Interviewer: What surface of the target does the binder cover?

Designer: The target is the large ribosomal subunit protein uL24 from Gammaproteobacteria. The binder, an antibody Fv, covers several strands and their neighbouring loops, where hydrophobic side chains lie among charged ones. All structures and outcomes here come from computational prediction, not measurement.

Interviewer: The target sequence is: MAAKIRRDDEVIVLTGKDKGKRGKVKNVLSSGKVIVEGINLVKKHQKPVPALNQPGGIVEKEAAIQVSNVALFNAATGKAGPCRL

The starting antibody is: VH: EVQLQESGPSLVKPSQTLSLTCSVTGDSITSFLWSWIRKFPGNKLEYMGYIMFNGDAIYHPSLKSRISITRDTSKNQYYLQLNSVTTEDTATYYCARYLENYWGQGTSVTVSS VL: DIVLTQSPATLSVTPGDSVSLSCRASQSVYSNLHWYQQKSHESPRLLIKYASKRLSGIPSRFSGSGSGTDFTLSINSVETEDFGMYFCQQAYSSVTTFGGGTKLEIK

Predicted starting complex, target first:
């Protein structure tokens, strides 16, 4: 029933402030959490990187969320359902 | 093969409730996301909302107080109810599976007195 | 609401021309931007998902690019069957929305 979540899987958020948002998995963490593109954004201070022409300041970055708070779309089956690590 | 078919009235009077059915064959509606989309006479599309595999529904904010999307898993059907319709709800209504090429053929609904 | 602005509203071309259709989002939708075609009297047809991933059965002359706020659908060597409406859709937010469309018509 639950499918193993992997990097680049599409997920939909099931609860919380981001409920209904969708994104691709960026990272799968051993802590039972995942990082999903555009989801659970938090503000971070980022140093300038002049060599890359990157001005510093406050940027938004994804923070980890519990895998139980997302459902994934299984690309091979096309089905959406609960996920696991 | 997955097939979707819309059914319901083609004419609804203003202030009434529009009720449409999507009948799905070839797969279970408990395994995917299932949508209602409409096309207005000016060739504009609106994603009205969808029902998730667990039965929760998400709606377009412009429709929030008057839309309901529900399902009957024993009949493998899902439904659209749109309350308090006006002539601005005149459109072709489609049922579809999320981000895939499984669509109903569409049903034309006119709202007029 | 995330507003998608498609330009141009109408493209008039001769078969064999190559064209680009633009979709701009009012805020970042990351790569969660999808392209549909709709011909007269037909249901919409999904062509490209996640900005650049062409669906099975879609001709290779269709391609998509972009991320964040600026996206492009390209049609290399337009064929007569390609005329119709083209819509972009963002599915990043809980409420997915469509752009206003671009009509591709024969010159």
């Amino acid at each position: 029933m639950a499918a193993k979540i992997r990097r680049d899987d599409e997920v939909i958020v099931l609860t919380g402030k981001d409920k209904g948002k969708r994104g691709k998995v960026k990272n799968v963490l051993s802590s039972g959490k995942v990082i999903v593109e555009g989801i659970n954004l938090v503000k971070k201070h980022q140093k300038p990187v002049p060599a890359l022409n990157q001005p510093g300041g406050i940027v938004e970055k994804e923070a980890a969320i519990q895998v139980s708070n997302v459902a994934l779309f299984n690309a091979a089956t096309g089905k959406a359902g609960p996920c696991r690590l | 093969e997955v097939q979707l078919q819309e059914s319901g009235p083609s004419l609804v009077k203003p202030s009434q409730t529009l009720s449409l059915t999507c009948s799905v064959t070839g797969d279970s509606i408990t395994s995917f996301l299932w949508s209602w989309i409409r096309k207005f006479p000016g060739n504009k599309l609106e994603y009205m909302g969808y029902i998730m595999f667990n039965g929760d529904a998400i709606y377009h904010p412009s429709l929030k107080s008057r839309i309901s999307i529900t399902r009957d898993t024993s009949k493998n059907q899902y439904y659209l109810q749109l309350n308090s319709v006006t002539t601005e709800d005149t459109a072709t209504y489609y049922c579809a599976r999320y981000l895939e090429n499984y669509w109903g053929q569409g049903t034309s609904v006119t709202v007029s007195s | 609401d995330i507003v998608l602005t498609q330009s141009p509203a109408t493209l008039s071309v001769t078969p064999g021309d190559s064209v680009s259709l633009s979709c701009r989002a009012s805020q970042s939708v990351y790569s969660n931007l999808h392209w549909y075609q709709q011909k007269s009297h037909e249901s919409p047809r999904l062509l490209i998902k996640y900005a650049s991933k062409r669906l099975s059965g879609i001709p290779s002359r269709f391609s998509g690019s972009g991320s964040g706020t600026d996206f492009t659908l390209s049609i290399n060597s337009v064929e007569t069957e390609d005329f119709g409406m083209y819509f972009c859709q963002q599915a990043y937010s809980s409420v997915t929305t469509f752009g206003g469309g671009t009509k591709l018509e024969i010159k």

How do we tell their residues apart?

Designer: HC and LC mark the antibody's heavy and light chains, each numbered sequentially. Residues without a chain label belong to the target. Each mutant is compared with the baseline, the best design so far.

Interviewer: Take LC Ala91Gly/Thr96Asp, in CDR-L3. LC Ala91 hydrogen-bonds to Arg22 through its backbone, while LC Thr96 only grazes that arginine. What happens?

Designer: The modelled interface improves, and this becomes the baseline. LC Gly91 keeps the backbone bond, and LC Asp96 forms a salt bridge with Arg22. Charge pairing is a plausible reason, though the glycine may contribute by making room.

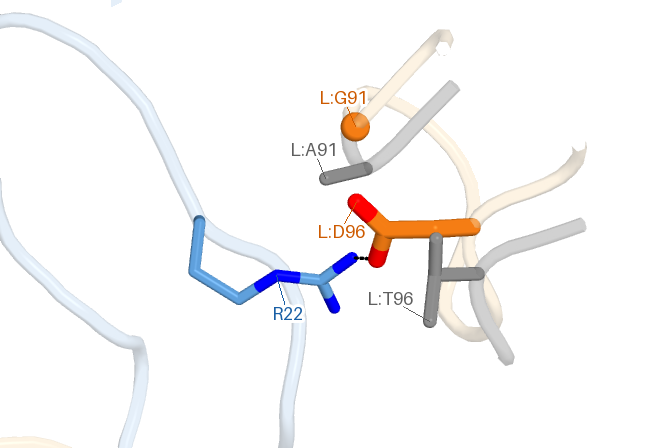
LC Ala91Gly/Thr96Asp beside Arg22, with old side chains in gray, new ones in orange and target residues in blue. In every panel, a dashed line is a polar contact in that particular model; the text follows the consensus of the predictions, so the two can differ.

Interviewer: What about HC Leu33Phe/Phe53Lys? HC Leu33 rests against Ile12, Arg22 and Phe73, and HC Phe53 against Leu14, Ala71 and Pro82.

Designer: That is predicted to be severely damaging. The binder shifts, HC Phe33 loses Arg22, and HC Lys53 only brushes Leu72. A charged side chain probably substitutes poorly for a ring on this hydrophobic patch.

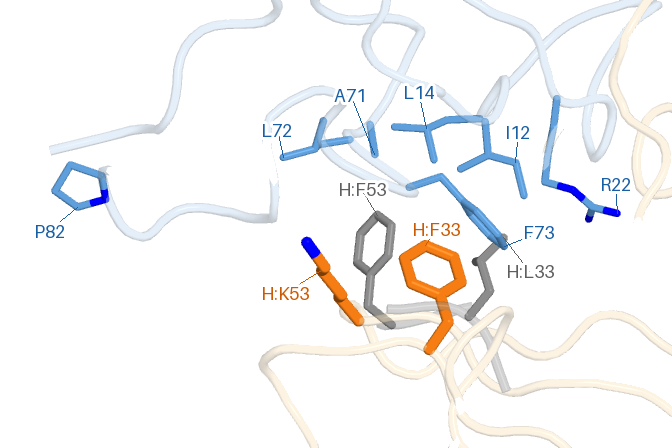
HC Leu33Phe/Phe53Lys with Ile12, Leu14, Arg22, Ala71 and Phe73.

Interviewer: HC Tyr50 lies against Ile12 and Arg22, hydrogen-bonding to Arg22 and the Gly20 backbone. LC Tyr30 covers Glu37 and Gly38. How does HC Tyr50Lys with LC Tyr30His fare?

Designer: The modelled interface deteriorates sharply. HC Lys50 hardly reaches Gly20, and LC His30 keeps only Gly38. The lysine brings positive charge towards Lys19, Lys21 and Arg22, which may repel it.

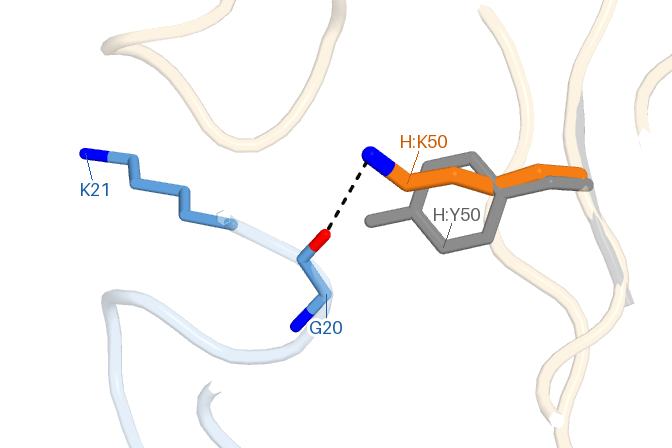
HC Tyr50Lys near Gly20 and Lys21, with the old binder laid onto the new pose.

Interviewer: And the same two tyrosines changed by HC Tyr50Leu with LC Tyr30His?

Designer: This pair is predicted to be tolerated, without displacing the baseline. HC Leu50 makes only glancing contact with Arg22, while LC His30 covers Glu37 and Gly38. Since both mutants share the histidine, the earlier damage points to the lysine. The hydrogen bonds from HC Tyr50 appear dispensable.

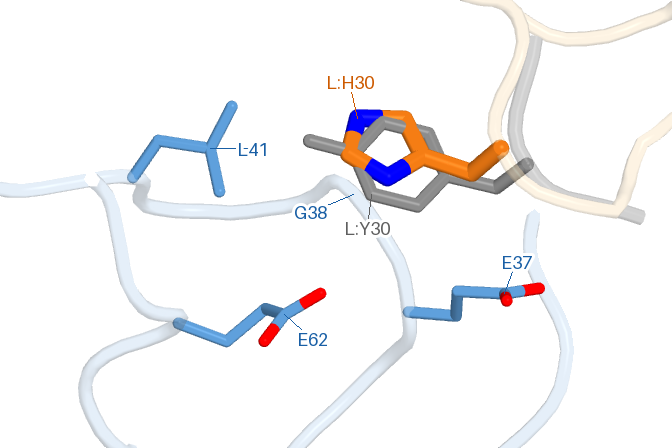
LC Tyr30His with Glu37, Gly38, Leu41 and Glu62.

Interviewer: Consider HC Leu33Phe with LC Asn32Gly. The leucine touches Ile12, Arg22 and Phe73, and the asparagine hydrogen-bonds to the Arg22 backbone.

Designer: The modelled interface holds about level, so the baseline stays. HC Phe33 keeps Ile12 and Phe73, and LC Gly32 has no lasting contact. LC Tyr92 gains a backbone bond to Arg22, which may compensate. This also casts suspicion on HC Lys53 in the earlier mutant containing HC Phe33.

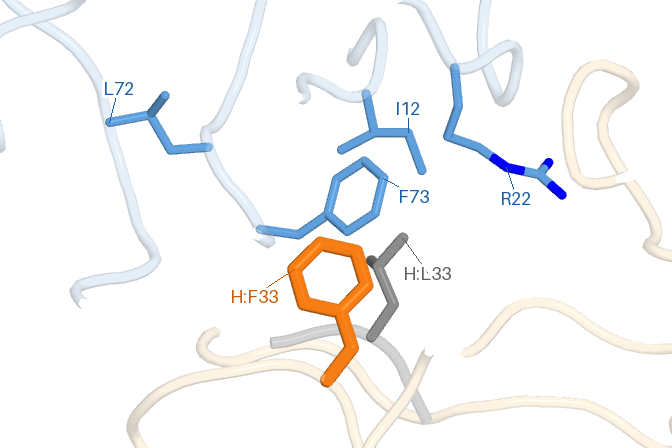
HC Leu33Phe among Ile12, Arg22, Leu72 and Phe73.

Interviewer: In CDR-H3, HC Tyr98 lies against Arg22 and Phe73 and hydrogen-bonds to the arginine. The LC Ser93 backbone also bonds to Arg22. What does HC Tyr98Phe with LC Ser93Tyr do?

Designer: The prediction is heavy damage. HC Phe98 keeps the packing but lacks the hydroxyl for the bond, and LC Tyr93 finds no steady partner. Losing polar contacts around Arg22 is a likely cause, though either mutation could dominate.

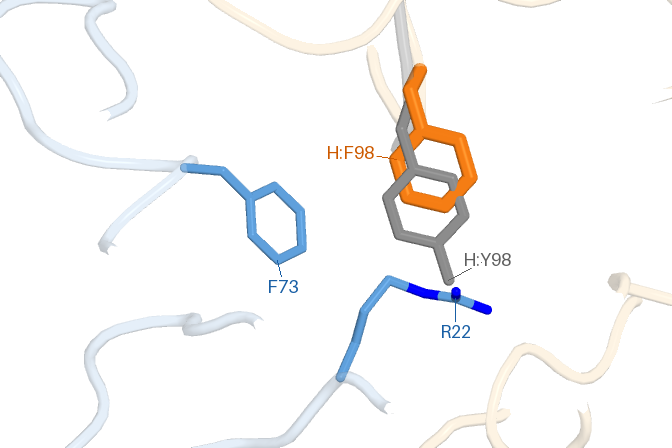
HC Tyr98Phe beside Arg22 and Phe73.

Interviewer: HC Asp56 forms a salt bridge with Lys19, and LC Tyr30 sits over Glu37 and Gly38. Suppose we take HC Asp56Asn with LC Tyr30Asp?

Designer: It is predicted to be very damaging. The binder has no reliable placement, so there are no new contacts to interpret. Chemically, removing the charge that pairs with Lys19 and placing an acid beside Glu37 could both hurt.

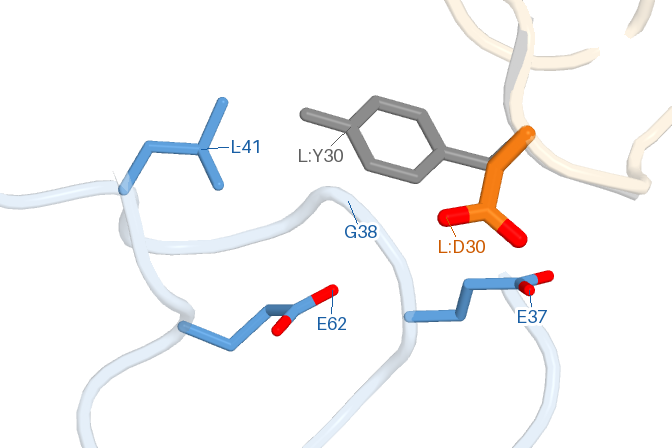
LC Tyr30Asp near Glu37, Gly38, Leu41 and Glu62, with the mutant laid onto the earlier design's pose.

Interviewer: How about HC Tyr98Val with LC Gly91Asp? Both old residues hydrogen-bond to Arg22, and the tyrosine also packs with it and Phe73.

Designer: Here the modelled interface deteriorates greatly. LC Asp91 forms a salt bridge with Arg22, but HC Val98 scarcely reaches the arginine and loses Phe73. An added charge pair apparently cannot replace the tyrosine, or the aspartate itself crowds the site.

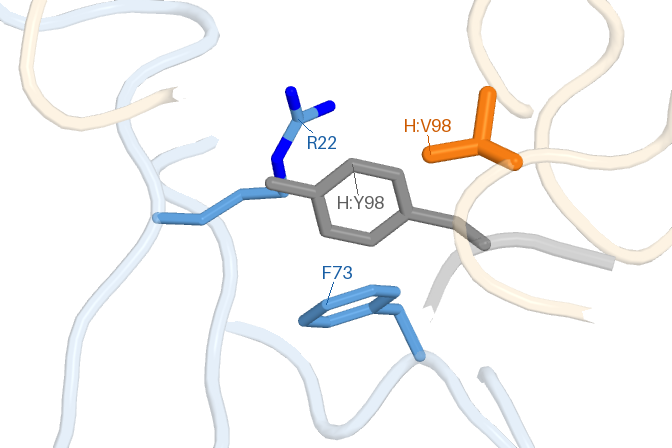
HC Tyr98Val beside Arg22 and Phe73.

Interviewer: HC Phe32 touches Ala80, and LC Asn32 bonds to the Arg22 backbone. What comes of HC Phe32Trp with LC Asn32Trp?

Designer: Both together are predicted to be tolerated, leaving the baseline in place. HC Trp32 spreads along the loop from Phe73 to Ala80, and LC Trp32 reaches Glu10, Arg22, Gly23 and Phe73. However, HC Leu33 and HC Tyr50 lose their packing with Arg22, so the gains may simply be offset.

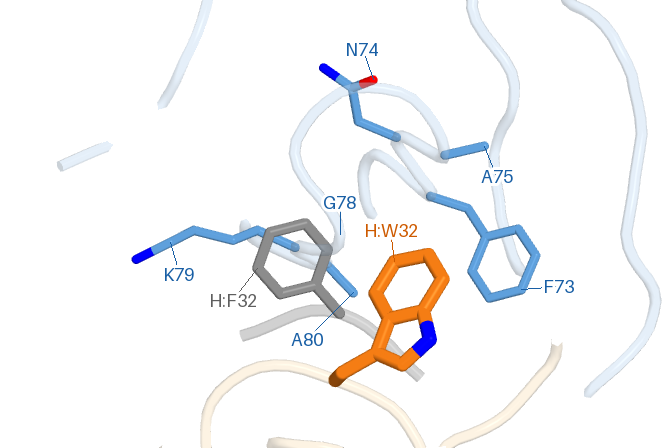
HC Phe32Trp along Phe73, Asn74, Ala75, Gly78, Lys79 and Ala80.

Interviewer: Next is LC Tyr30Phe/Tyr50Phe. LC Tyr30 covers Glu37 and Gly38, while LC Tyr50, in CDR-L2, rests on Glu10 and Lys24.

Designer: This is predicted to be advantageous, and both mutations join the baseline. The rings keep those contacts, with LC Phe30 adding Leu41 and LC Phe50 adding Gly23. Neither hydroxyl was hydrogen-bonding to the target in the preceding baseline, so removing them may allow closer packing at little cost. Their individual shares are unknown.

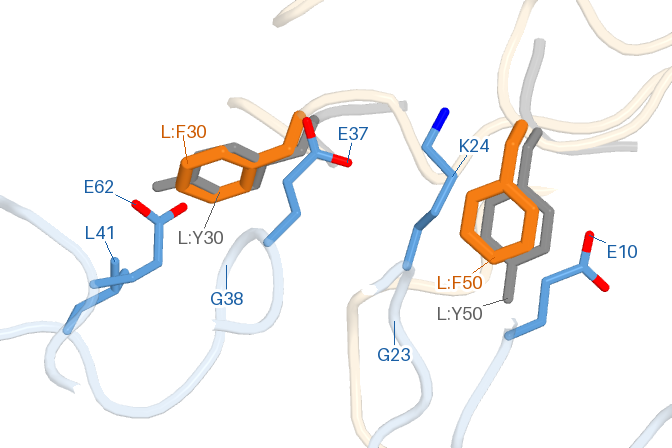
LC Tyr30Phe/Tyr50Phe with Glu10, Gly23, Lys24, Glu37, Gly38 and Leu41.

Interviewer: With LC Phe30 now on Glu37, Gly38 and Leu41, and HC Leu99 against Phe73, what does HC Leu99Glu with LC Phe30His give?

Designer: A steep deterioration of the modelled interface. HC Glu99 gives up Phe73 and sits close to the like charge of Glu10, while LC His30 loses Leu41. An earlier mutant tolerates that histidine, so the acid is the stronger suspect.

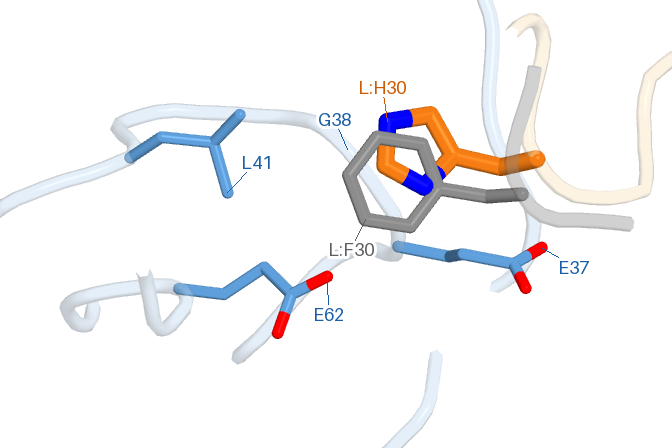
LC Phe30His with Glu37, Gly38, Leu41 and Glu62.

Interviewer: LC Tyr92 lies on Gly38 and hydrogen-bonds to its backbone. HC Leu33 still spans Ile12, Arg22 and Phe73. And HC Leu33Pro with LC Tyr92Val?

Designer: Severe damage is predicted. HC Pro33 retains only Phe73, and LC Val92 leaves Gly38, just skimming Lys21 and Arg22. Both side chains seem too short for their former partners, and proline may also constrain CDR-H1.

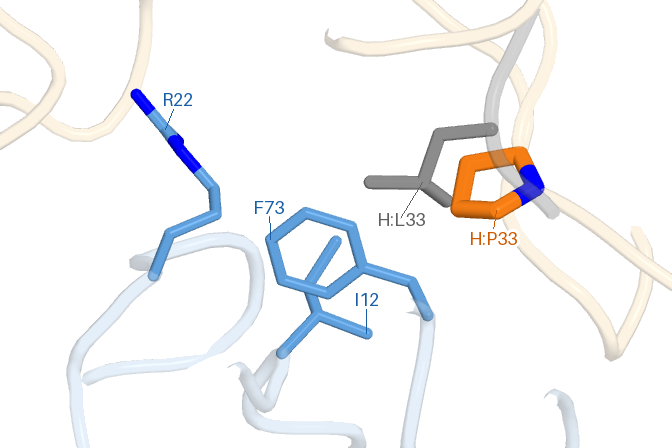
HC Leu33Pro among Ile12, Arg22 and Phe73.

Interviewer: What about LC Lys53Arg/Asp96Asn? The lysine is only just in touch with Glu10, and the aspartate has its salt bridge to Arg22.

Designer: The modelled interface deteriorates markedly. The binder moves, LC Arg53 bonds to the Ala76 backbone, and LC Asn96 keeps just a hydrogen bond to Arg22. HC Tyr50 also loses packing with Ile12 and Arg22. The new arginine contact may draw the binder out of position, while the lost charge may loosen it.

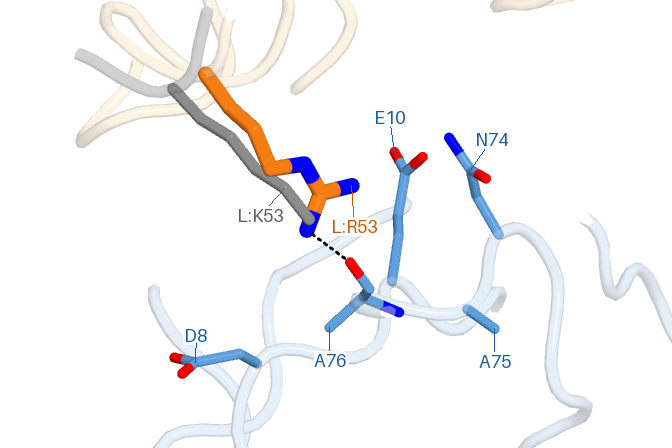
LC Lys53Arg near Asp8, Glu10, Asn74, Ala75 and Ala76.

Interviewer: HC Phe53 now contacts Ile12, Ala71, Phe73 and Ala80, with HC Leu99 also on Phe73. How does HC Phe53Trp/Leu99Asp turn out?

Designer: It too is predicted to be strongly damaging. HC Trp53 stays on the hydrophobic patch, trading Phe73 for Leu14, while HC Asp99 approaches Glu10. Both acids at HC position 99 accompany large losses, suggesting repulsion, although the tryptophan is not cleared.

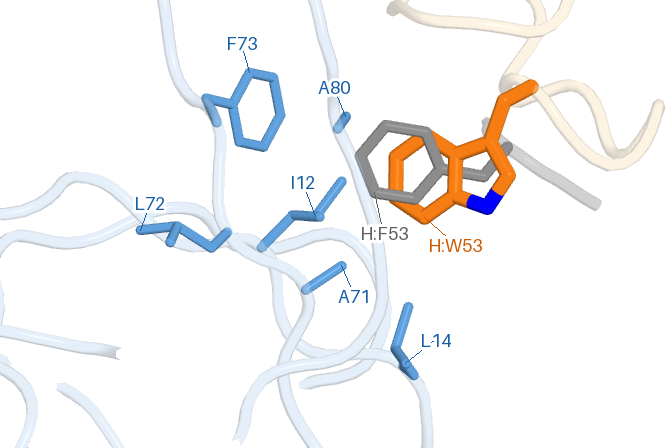
HC Phe53Trp with Ile12, Leu14, Ala71, Leu72, Phe73 and Ala80.

Interviewer: Take that same phenylalanine, and the aspartate paired with Arg22, in HC Phe53Ala with LC Asp96Asn.

Designer: The modelled interface deteriorates, plainly but less drastically. HC Ala53 makes no stable contact, and LC Asn96 again offers a hydrogen bond in place of the salt bridge. Uncovering the hydrophobic patch probably costs something, but the asparagine could share the blame.

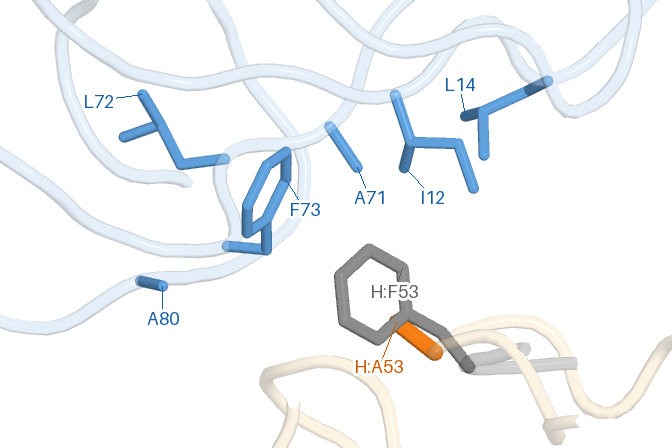
HC Phe53Ala with Ile12, Leu14, Ala71, Leu72, Phe73 and Ala80.

Interviewer: In CDR-H1, HC Ser31 grazes Lys79 and Ala80, while HC Leu33 meets Ile12, Arg22 and Phe73. What of HC Ser31Asn/Leu33Phe?

Designer: That is predicted to be damaging. HC Asn31 remains marginal, HC Phe33 loses Arg22, and the salt bridge from HC Asp56 to Lys19 disappears. The larger ring may disturb neighbouring CDR-H2, but it is tolerated in another pairing, so the cause is uncertain.

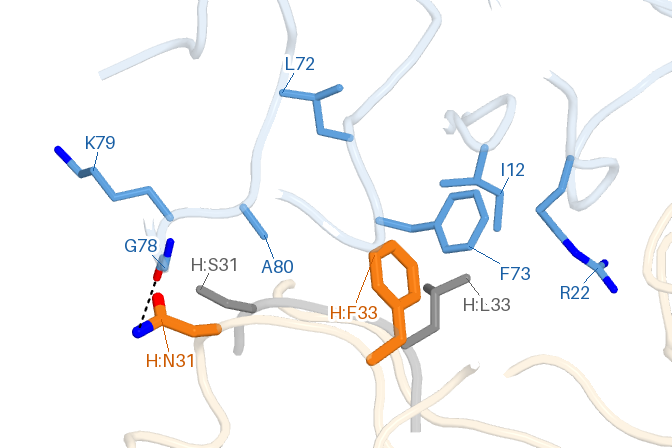
HC Ser31Asn/Leu33Phe with Ile12, Arg22, Phe73, Lys79 and Ala80.

Interviewer: HC Glu100 rests against Asn74, and LC Asp96 pairs with Arg22. What follows from HC Glu100Gln with LC Asp96Ser?

Designer: The modelled interface is essentially unchanged, and the baseline stands. HC Gln100 hydrogen-bonds to the Phe73 backbone, while LC Ser96 hardly contacts Arg22. The new bond may compensate. Either way, the salt bridge is not indispensable, so its loss may not explain the mutants containing LC Asn96.

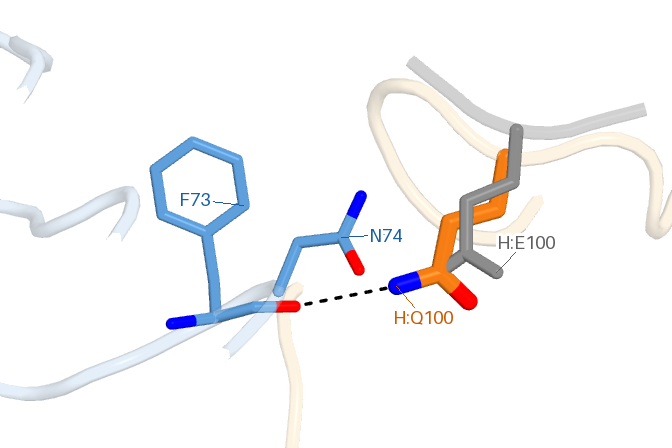
HC Glu100Gln beside Phe73 and Asn74.

Interviewer: And HC Thr30Ala/Phe32Tyr? The threonine has no regular partner, and the phenylalanine now touches Ala75.

Designer: These are predicted to be tolerated but are not carried forward. HC Ala30 stays clear of the target, and HC Tyr32 adds Asn74. This edge of the interface seems to accept different aromatic rings.

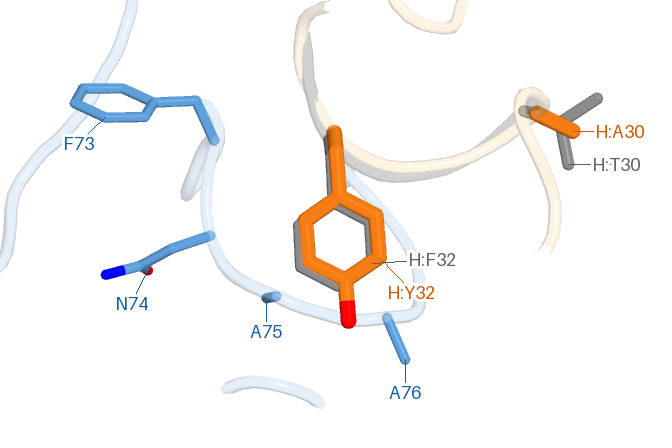
HC Thr30Ala/Phe32Tyr near Phe73, Asn74, Ala75 and Ala76.

Interviewer: Which design is best overall?

Designer: The one carrying LC Tyr30Phe/Tyr50Phe/Ala91Gly/Thr96Asp, with the heavy chain unchanged. Its modelled interface improves greatly on the start, though confidence in it is moderate and real binding is unknown.

Its sequence is: VH: EVQLQESGPSLVKPSQTLSLTCSVTGDSITSFLWSWIRKFPGNKLEYMGYIMFNGDAIYHPSLKSRISITRDTSKNQYYLQLNSVTTEDTATYYCARYLENYWGQGTSVTVSS VL: DIVLTQSPATLSVTPGDSVSLSCRASQSVFSNLHWYQQKSHESPRLLIKFASKRLSGIPSRFSGSGSGTDFTLSINSVETEDFGMYFCQQGYSSVDTFGGGTKLEIK

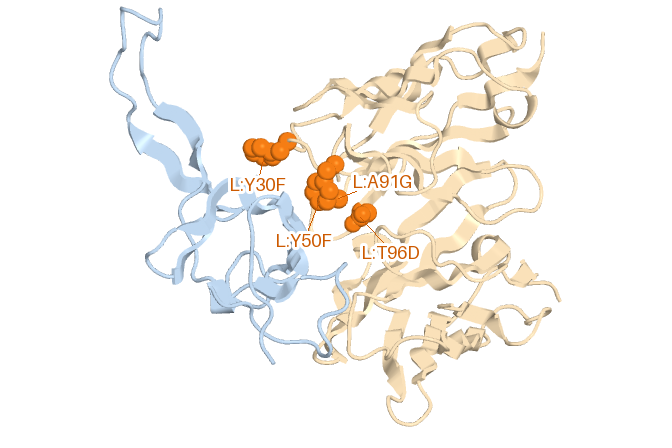
The final complex, with the target in pale blue, the binder in pale orange and side chains that differ from the start as orange spheres.

Interviewer: So what does this target want from a binder?

Designer: The predictions favor surrounding Arg22 with packing and polar partners: tyrosine at HC 98, backbone bonds from CDR-L3, and glycine at LC 91 together with aspartate at LC 96, where serine can also serve. For the hydrophobic patch around Ile12, Ala71 and Phe73, they favor leucine at HC 33 and 99 and phenylalanine at HC 53. Further out, they favor phenylalanines at LC 30 and 50, tyrosine at LC 92 against Gly38, and aspartate at HC 56 facing Lys19.

Because the mutations come in pairs, most single-position preferences are inferences. The predictions argue against lysine at HC 50 or 53, acids near Glu10 or Glu37, and shrinking HC 33, 53 or 98. Extra bulk at position 32 of both chains adds contacts with no predicted gain.